The starting design is an antibody Fv modelled against the ribosomal silencing factor RsfS from a Bacillota bacterium. Residues are numbered sequentially along each chain, not by an antibody scheme.

Target: MENSAQRGAKVAARAADWRKAEDVLILKMPEIMADTEYFVICSAPTDVQVRAIVNSITGAMADEGFEILRHEGRGTTNWVLLDYGNVVVHVFLEEDRRYYDLERLWADAERIAWA

Starting design: VH: QVQLQQSGPGLVKPSGTLSLTCAVSGASISGGSIWSWVRQSPGRGLEWIGGIVLNRFPSYSPSLKSRVTMSVDQPKNQFSLHLTSVTAADTAVYYCARHERTNSYWGQGTLVTVSS VL: DIQLTQSPSSLSVSVGDRVTITCRASQAIINYFAWYQQKPGKAPKLLLYAASNRQSGVPSRFSGSGSGTDFTLTISSLQPEDFATYYCQHLGYQSFFGGGTKVEIK

Heavy-chain Ser28, Ser30 and Gln74 hydrogen-bond to a strand surface bearing target Arg70 and Glu72. Nearby, heavy-chain Val53 and Leu54 rest on target Trp79, and Phe57 lies against target Met33 and Trp106. Heavy-chain Ile34 and Arg101 and light-chain Tyr32 and Leu91 surround the target's helical Tyr99.

All structures and binding effects here are computed and await experimental testing. Each mutant is made from, and compared with, the best design so far, called the template.

Heavy-chain R101P is predicted to impair binding severely. Arg101, in CDR-H3, packs against target Glu95, Asp96 and Tyr99 and forms salt bridges with both acids. The mutant cannot be placed reliably on the target. Proline lacks arginine's reach and charge and restricts the backbone, any of which could matter.

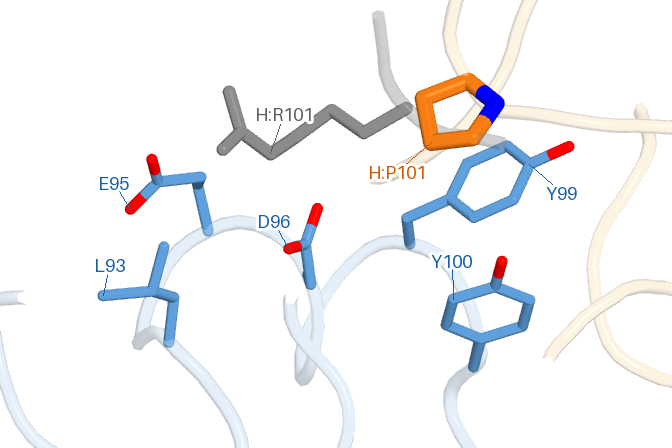
Heavy-chain R101P near target Glu95, Asp96 and Tyr99, with the old side chain gray, the new one orange and target residues blue. These views use one predicted model apiece and draw its polar contacts as dashes; some don't hold up in repeat predictions, and the text doesn't count them.

With heavy-chain S33M/R101L, predicted affinity falls. Ser33, in CDR-H1, only grazes target Trp79 and Tyr100, and leucine at 101 cannot pair with the acids. No dependable binding geometry emerges, and the effects of the replacements cannot be separated.

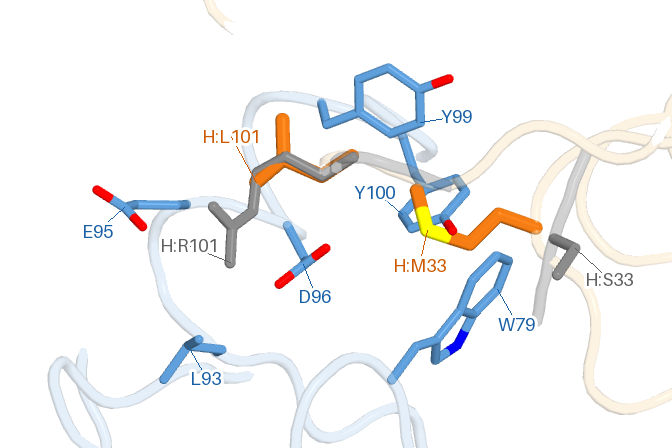
Heavy-chain S33M/R101L, overlaid on the template's pose, near target Trp79, Glu95, Asp96 and Tyr99.

Heavy-chain E100T/R101P is expected to be a weaker binder, and its placement is uncertain. Glu100 makes only marginal contact with target Tyr99 and Tyr100. Proline at 101 is unfavorable alone, and the neighboring threonine does not restore the template's predicted affinity.

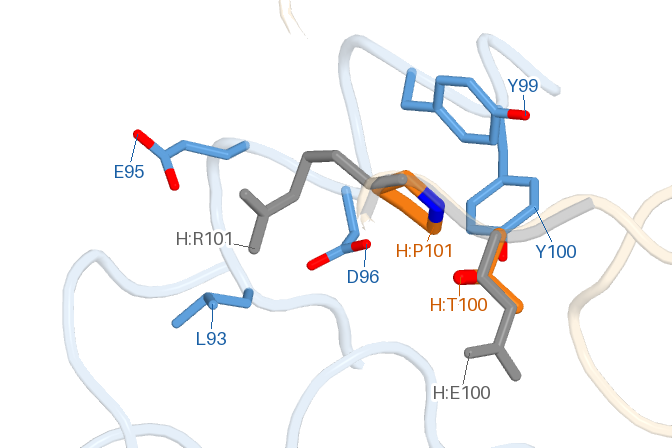
Heavy-chain E100T/R101P, overlaid on the template's pose, near target Glu95, Asp96, Tyr99 and Tyr100.

Heavy-chain G31H/light-chain N31S is predicted to destabilize the complex. Gly31 skims target Glu72, while Asn31, in CDR-L1, hydrogen-bonds to the backbone of target Arg98. Histidine adds bulk and serine shortens a polar side chain, but without a trustworthy model neither can be singled out.

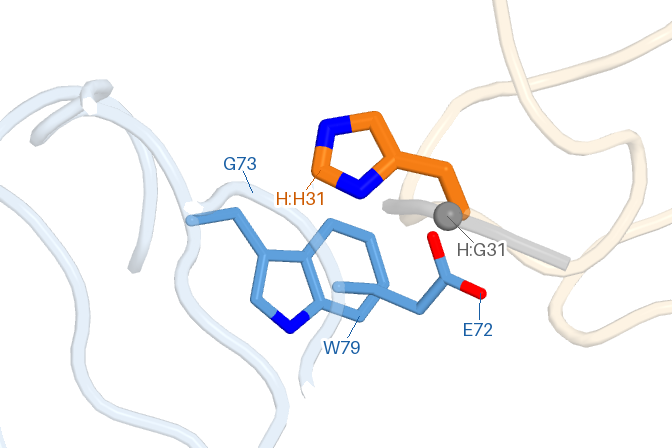
Heavy-chain G31H near target Glu72, Gly73 and Trp79.

On light-chain Y32R, the modelled interface deteriorates sharply. Tyr32 packs against target Tyr99, whereas the mutant finds no convincing orientation. A flexible, charged side chain is probably a poor substitute for a ring here, especially near target Arg98.

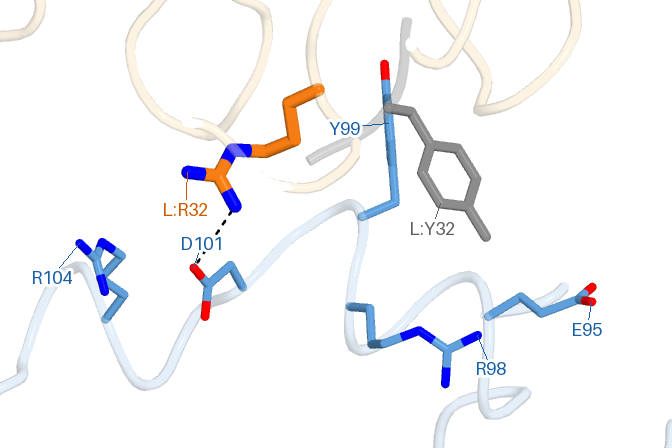
Light-chain Y32R near target Glu95, Arg98 and Tyr99.

Predicted affinity falls steeply with heavy-chain F57K, and the model no longer settles on a clear arrangement. Phe57, in CDR-H2, covers target Met33 and Trp106. Lysine gives up the broad aromatic face and brings a charge that these nonpolar partners are unlikely to compensate.

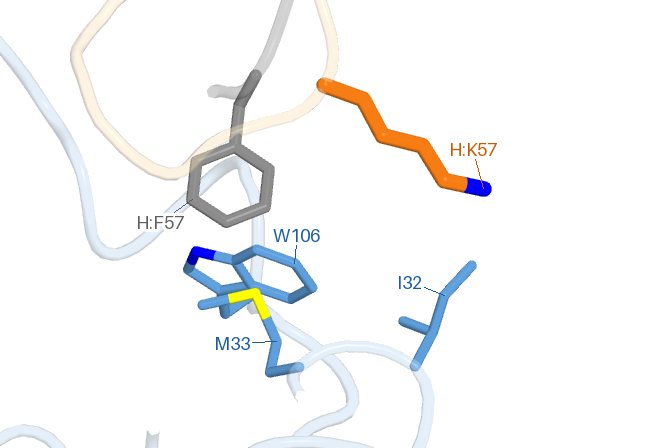
Heavy-chain F57K, overlaid on the template's pose, near target Ile32, Met33 and Trp106.

Light-chain Y93R is predicted to improve binding and becomes the template. Tyr93, in CDR-L3, packs on target Leu105. Arginine loses that contact and sits near the like-charged target Arg104, so the contacts do not explain the gain.

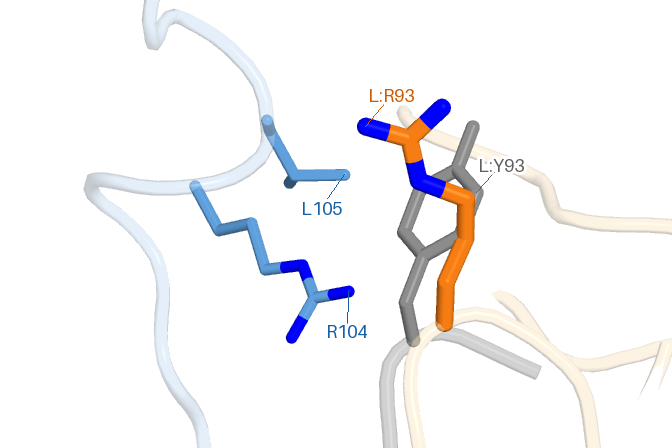
Light-chain Y93R near target Arg104 and Leu105.

Heavy-chain F57Y/H99F leaves predicted affinity essentially unchanged and is not carried forward. Tyr57 packs against target Met33 and Trp106 as phenylalanine does, suggesting that either ring serves. At position 99, histidine and phenylalanine both merely brush target Tyr99 and Tyr100.

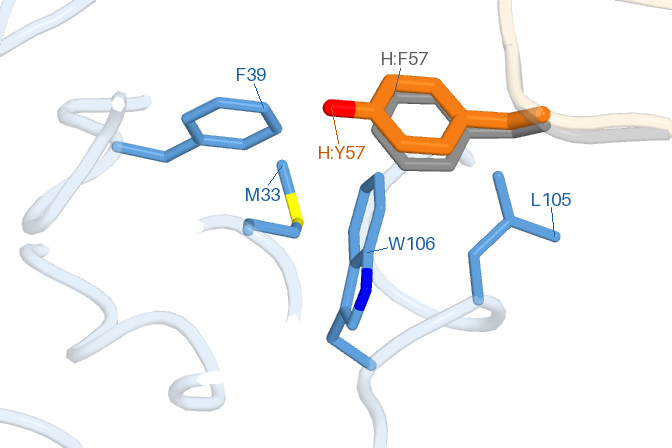
Heavy-chain F57Y near target Met33, Phe39, Leu105 and Trp106.

Heavy-chain S28Q/R101G is expected to be a much weaker binder, with no reliably modelled complex. In this template Ser28 lies at the fringe of target Glu72, while Arg101 keeps its packing and its salt bridge to Asp96. Removing the arginine side chain is the likelier cause, although it is not isolated.

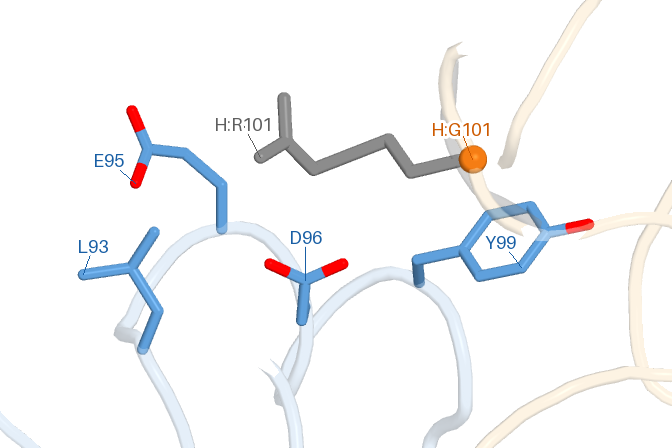
Heavy-chain R101G, overlaid on the template's pose, near target Glu95, Asp96 and Tyr99.

Light-chain L91Q is predicted to stabilize the complex and is carried forward. Both leucine and glutamine pack on target Tyr99, and a hydrogen bond from the heavy-chain Glu100 backbone to Tyr99 is lost. A polar amide may suit this edge of the ring, but the contacts show no evident reason for the improvement.

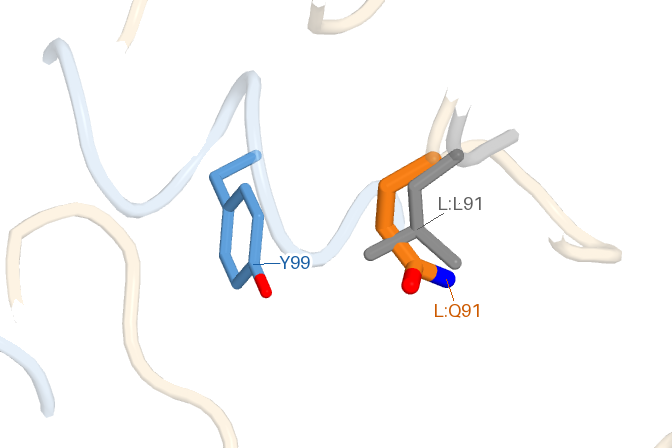
Light-chain L91Q beside target Tyr99.

With light-chain Y32F/Q94E, the modelled interface improves, and both replacements enter the template. Phe32 keeps the contact with target Tyr99 and also packs on Arg98. Gln94 has no persistent partner, whereas Glu94 forms a salt bridge with target Arg104. Light-chain Arg93 now packs on target Tyr100 and hydrogen-bonds to the backbones of Tyr100 and Asp101. The new acid may ease repulsion between the neighboring arginines, though neither replacement is tested alone.

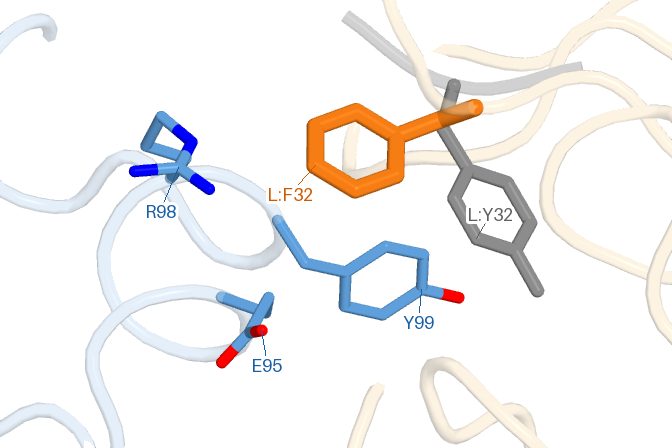
Light-chain Y32F near target Glu95, Arg98 and Tyr99.

Predicted affinity rises with heavy-chain S30Y/S33A, which becomes the template. Ser30 hydrogen-bonds to target Glu72, whereas Tyr30 spreads across Arg70, Glu72, Leu81 and Asp83 and hydrogen-bonds to Asp83. A ring with a polar tip plausibly suits this mixed strand surface. Ala33, like serine, scarcely reaches target Trp79 and Tyr100, and a salt bridge between heavy-chain Arg56 and target Asp35 disappears. The contacts point to the tyrosine, but the gain belongs to the pair.

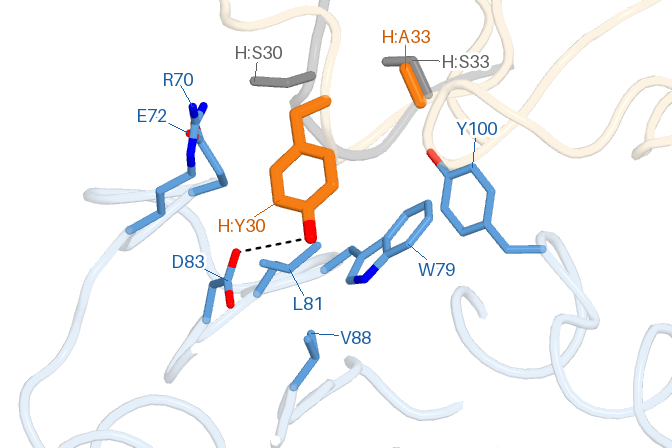
Heavy-chain S30Y/S33A near target Arg70, Glu72, Trp79, Leu81, Asp83 and Tyr100.

Light-chain N31G has no appreciable effect on predicted binding, and the template stands. Asn31 by now only grazes target Glu95 and Arg98, and glycine makes no lasting contact. This side chain appears dispensable in the current template.

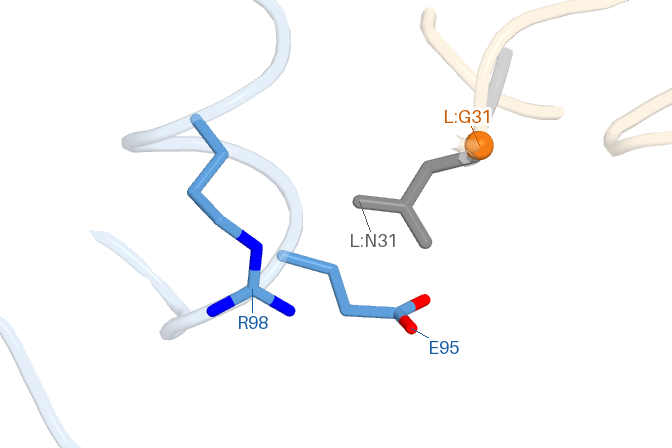
Light-chain N31G near target Glu95 and Arg98.

Heavy-chain F57L/light-chain F32T is predicted to destabilize the complex greatly. Phe57 spans target Met33, Leu105 and Trp106, but leucine reaches only Trp106. Thr32 keeps target Tyr99 and loses Arg98. Heavy-chain Val53 gains packing on target Trp79, but Tyr30 loses its Glu72 contact and Asp83 hydrogen bond, and light-chain Arg93 loses its bond to the Tyr100 backbone. Smaller side chains seem unable to replace these rings, though their separate costs are unknown.

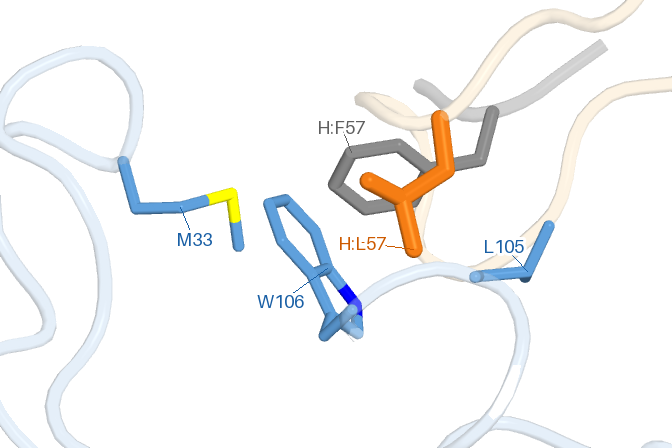
Heavy-chain F57L near target Met33, Leu105 and Trp106.

Heavy-chain R101K is predicted to impair binding. Lysine retains the packing on target Glu95, Asp96 and Tyr99 and the salt bridge to Asp96. The heavy-chain Arg56 bridge to target Asp35 returns, and light-chain Phe32 gains contact with Glu95. These contacts do not account for the decline. Arginine's flat guanidinium group may fit the acid and the ring better than an ammonium group does.

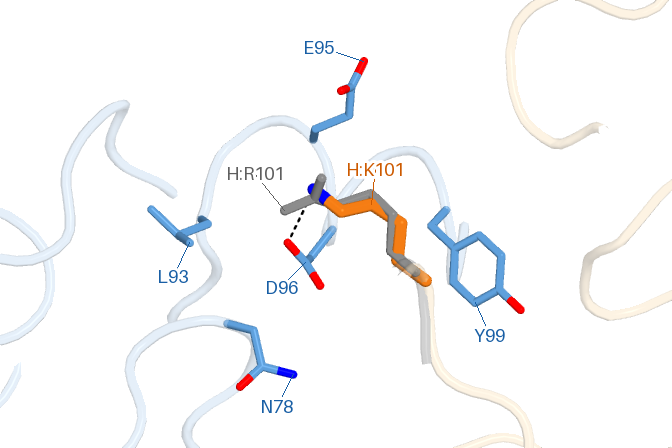
Heavy-chain R101K near target Glu95, Asp96 and Tyr99.

For heavy-chain R101P/light-chain R93G, predicted affinity falls markedly. Pro101 packs on target Tyr99 and Tyr100 but gives up Glu95 and Asp96. Gly93 loses arginine's backbone hydrogen bonds and its packing on target Tyr100 and Leu105. The light-chain contacts of Phe32 with target Arg98 and Glu94 with Arg104 also vanish. Because proline alone is so unfavorable in the starting design, the cost of glycine remains unresolved.

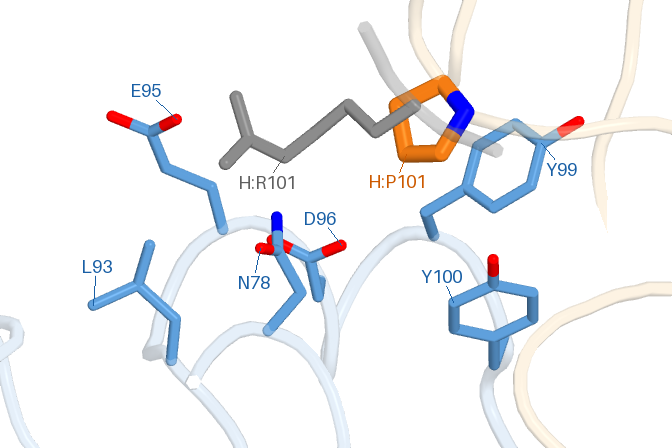
Heavy-chain R101P near target Glu95, Asp96, Tyr99 and Tyr100.

Light-chain G92E is expected to be a weaker binder. Gly92 lies lightly against target Tyr99, and glutamate approaches Arg104 without forming a salt bridge. The adjacent light-chain Arg93 loses its packing on target Tyr100 and its bonds to the Tyr100 and Asp101 backbones. Glycine may allow the loop shape that presents Arg93.

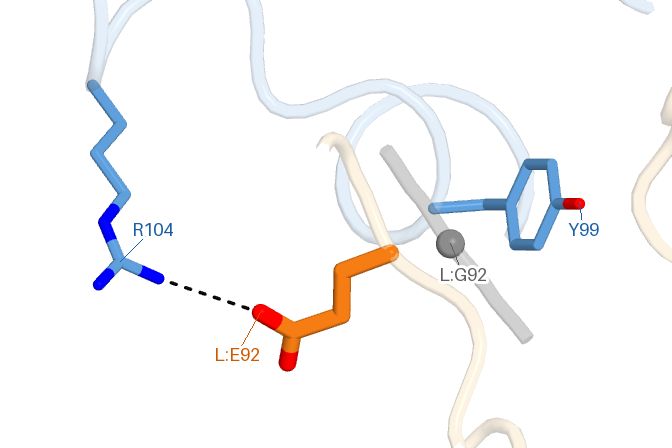
Light-chain G92E near target Tyr99 and Arg104.

The best design combines heavy-chain S30Y/S33A with light-chain Y32F/L91Q/Y93R/Q94E. It is expected to be a much stronger binder than the start, and its interface is modelled with confidence.

Final design: VH: QVQLQQSGPGLVKPSGTLSLTCAVSGASIYGGAIWSWVRQSPGRGLEWIGGIVLNRFPSYSPSLKSRVTMSVDQPKNQFSLHLTSVTAADTAVYYCARHERTNSYWGQGTLVTVSS VL: DIQLTQSPSSLSVSVGDRVTITCRASQAIINFFAWYQQKPGKAPKLLLYAASNRQSGVPSRFSGSGSGTDFTLTISSLQPEDFATYYCQHQGRESFFGGGTKVEIK

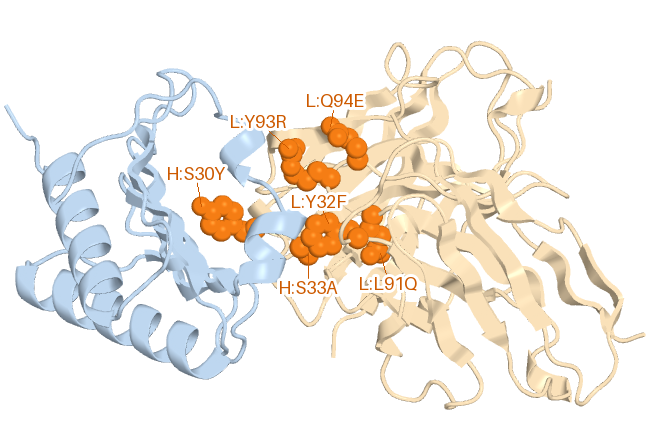
The final complex, with the target pale blue, the binder pale orange and side chains that differ from the start as orange spheres.

The predictions favor a binder that encloses target Tyr99 and Tyr100 while gripping the surfaces on either side. Heavy-chain Arg101 is preferred against target Glu95, Asp96 and Tyr99, where even lysine falls short. Aromatic rings are favored at light-chain 32, against target Arg98 and Tyr99, and at heavy-chain 57, over Met33, Leu105 and Trp106. Heavy-chain Ile34 and Leu54, never varied, supply nonpolar packing on the target tyrosines and around Trp79, respectively. Heavy-chain Tyr30, introduced with Ala33, covers the strand surface and bonds to target Asp83.

In CDR-L3, the favored arrangement is Gln91 against target Tyr99, glycine at 92, Arg93 reaching the target backbone and Glu94 paired with target Arg104. The models argue against replacing heavy-chain Arg101, exchanging the rings at heavy-chain 57 and light-chain 32 for positively charged or smaller side chains, and placing glutamate at light-chain 92.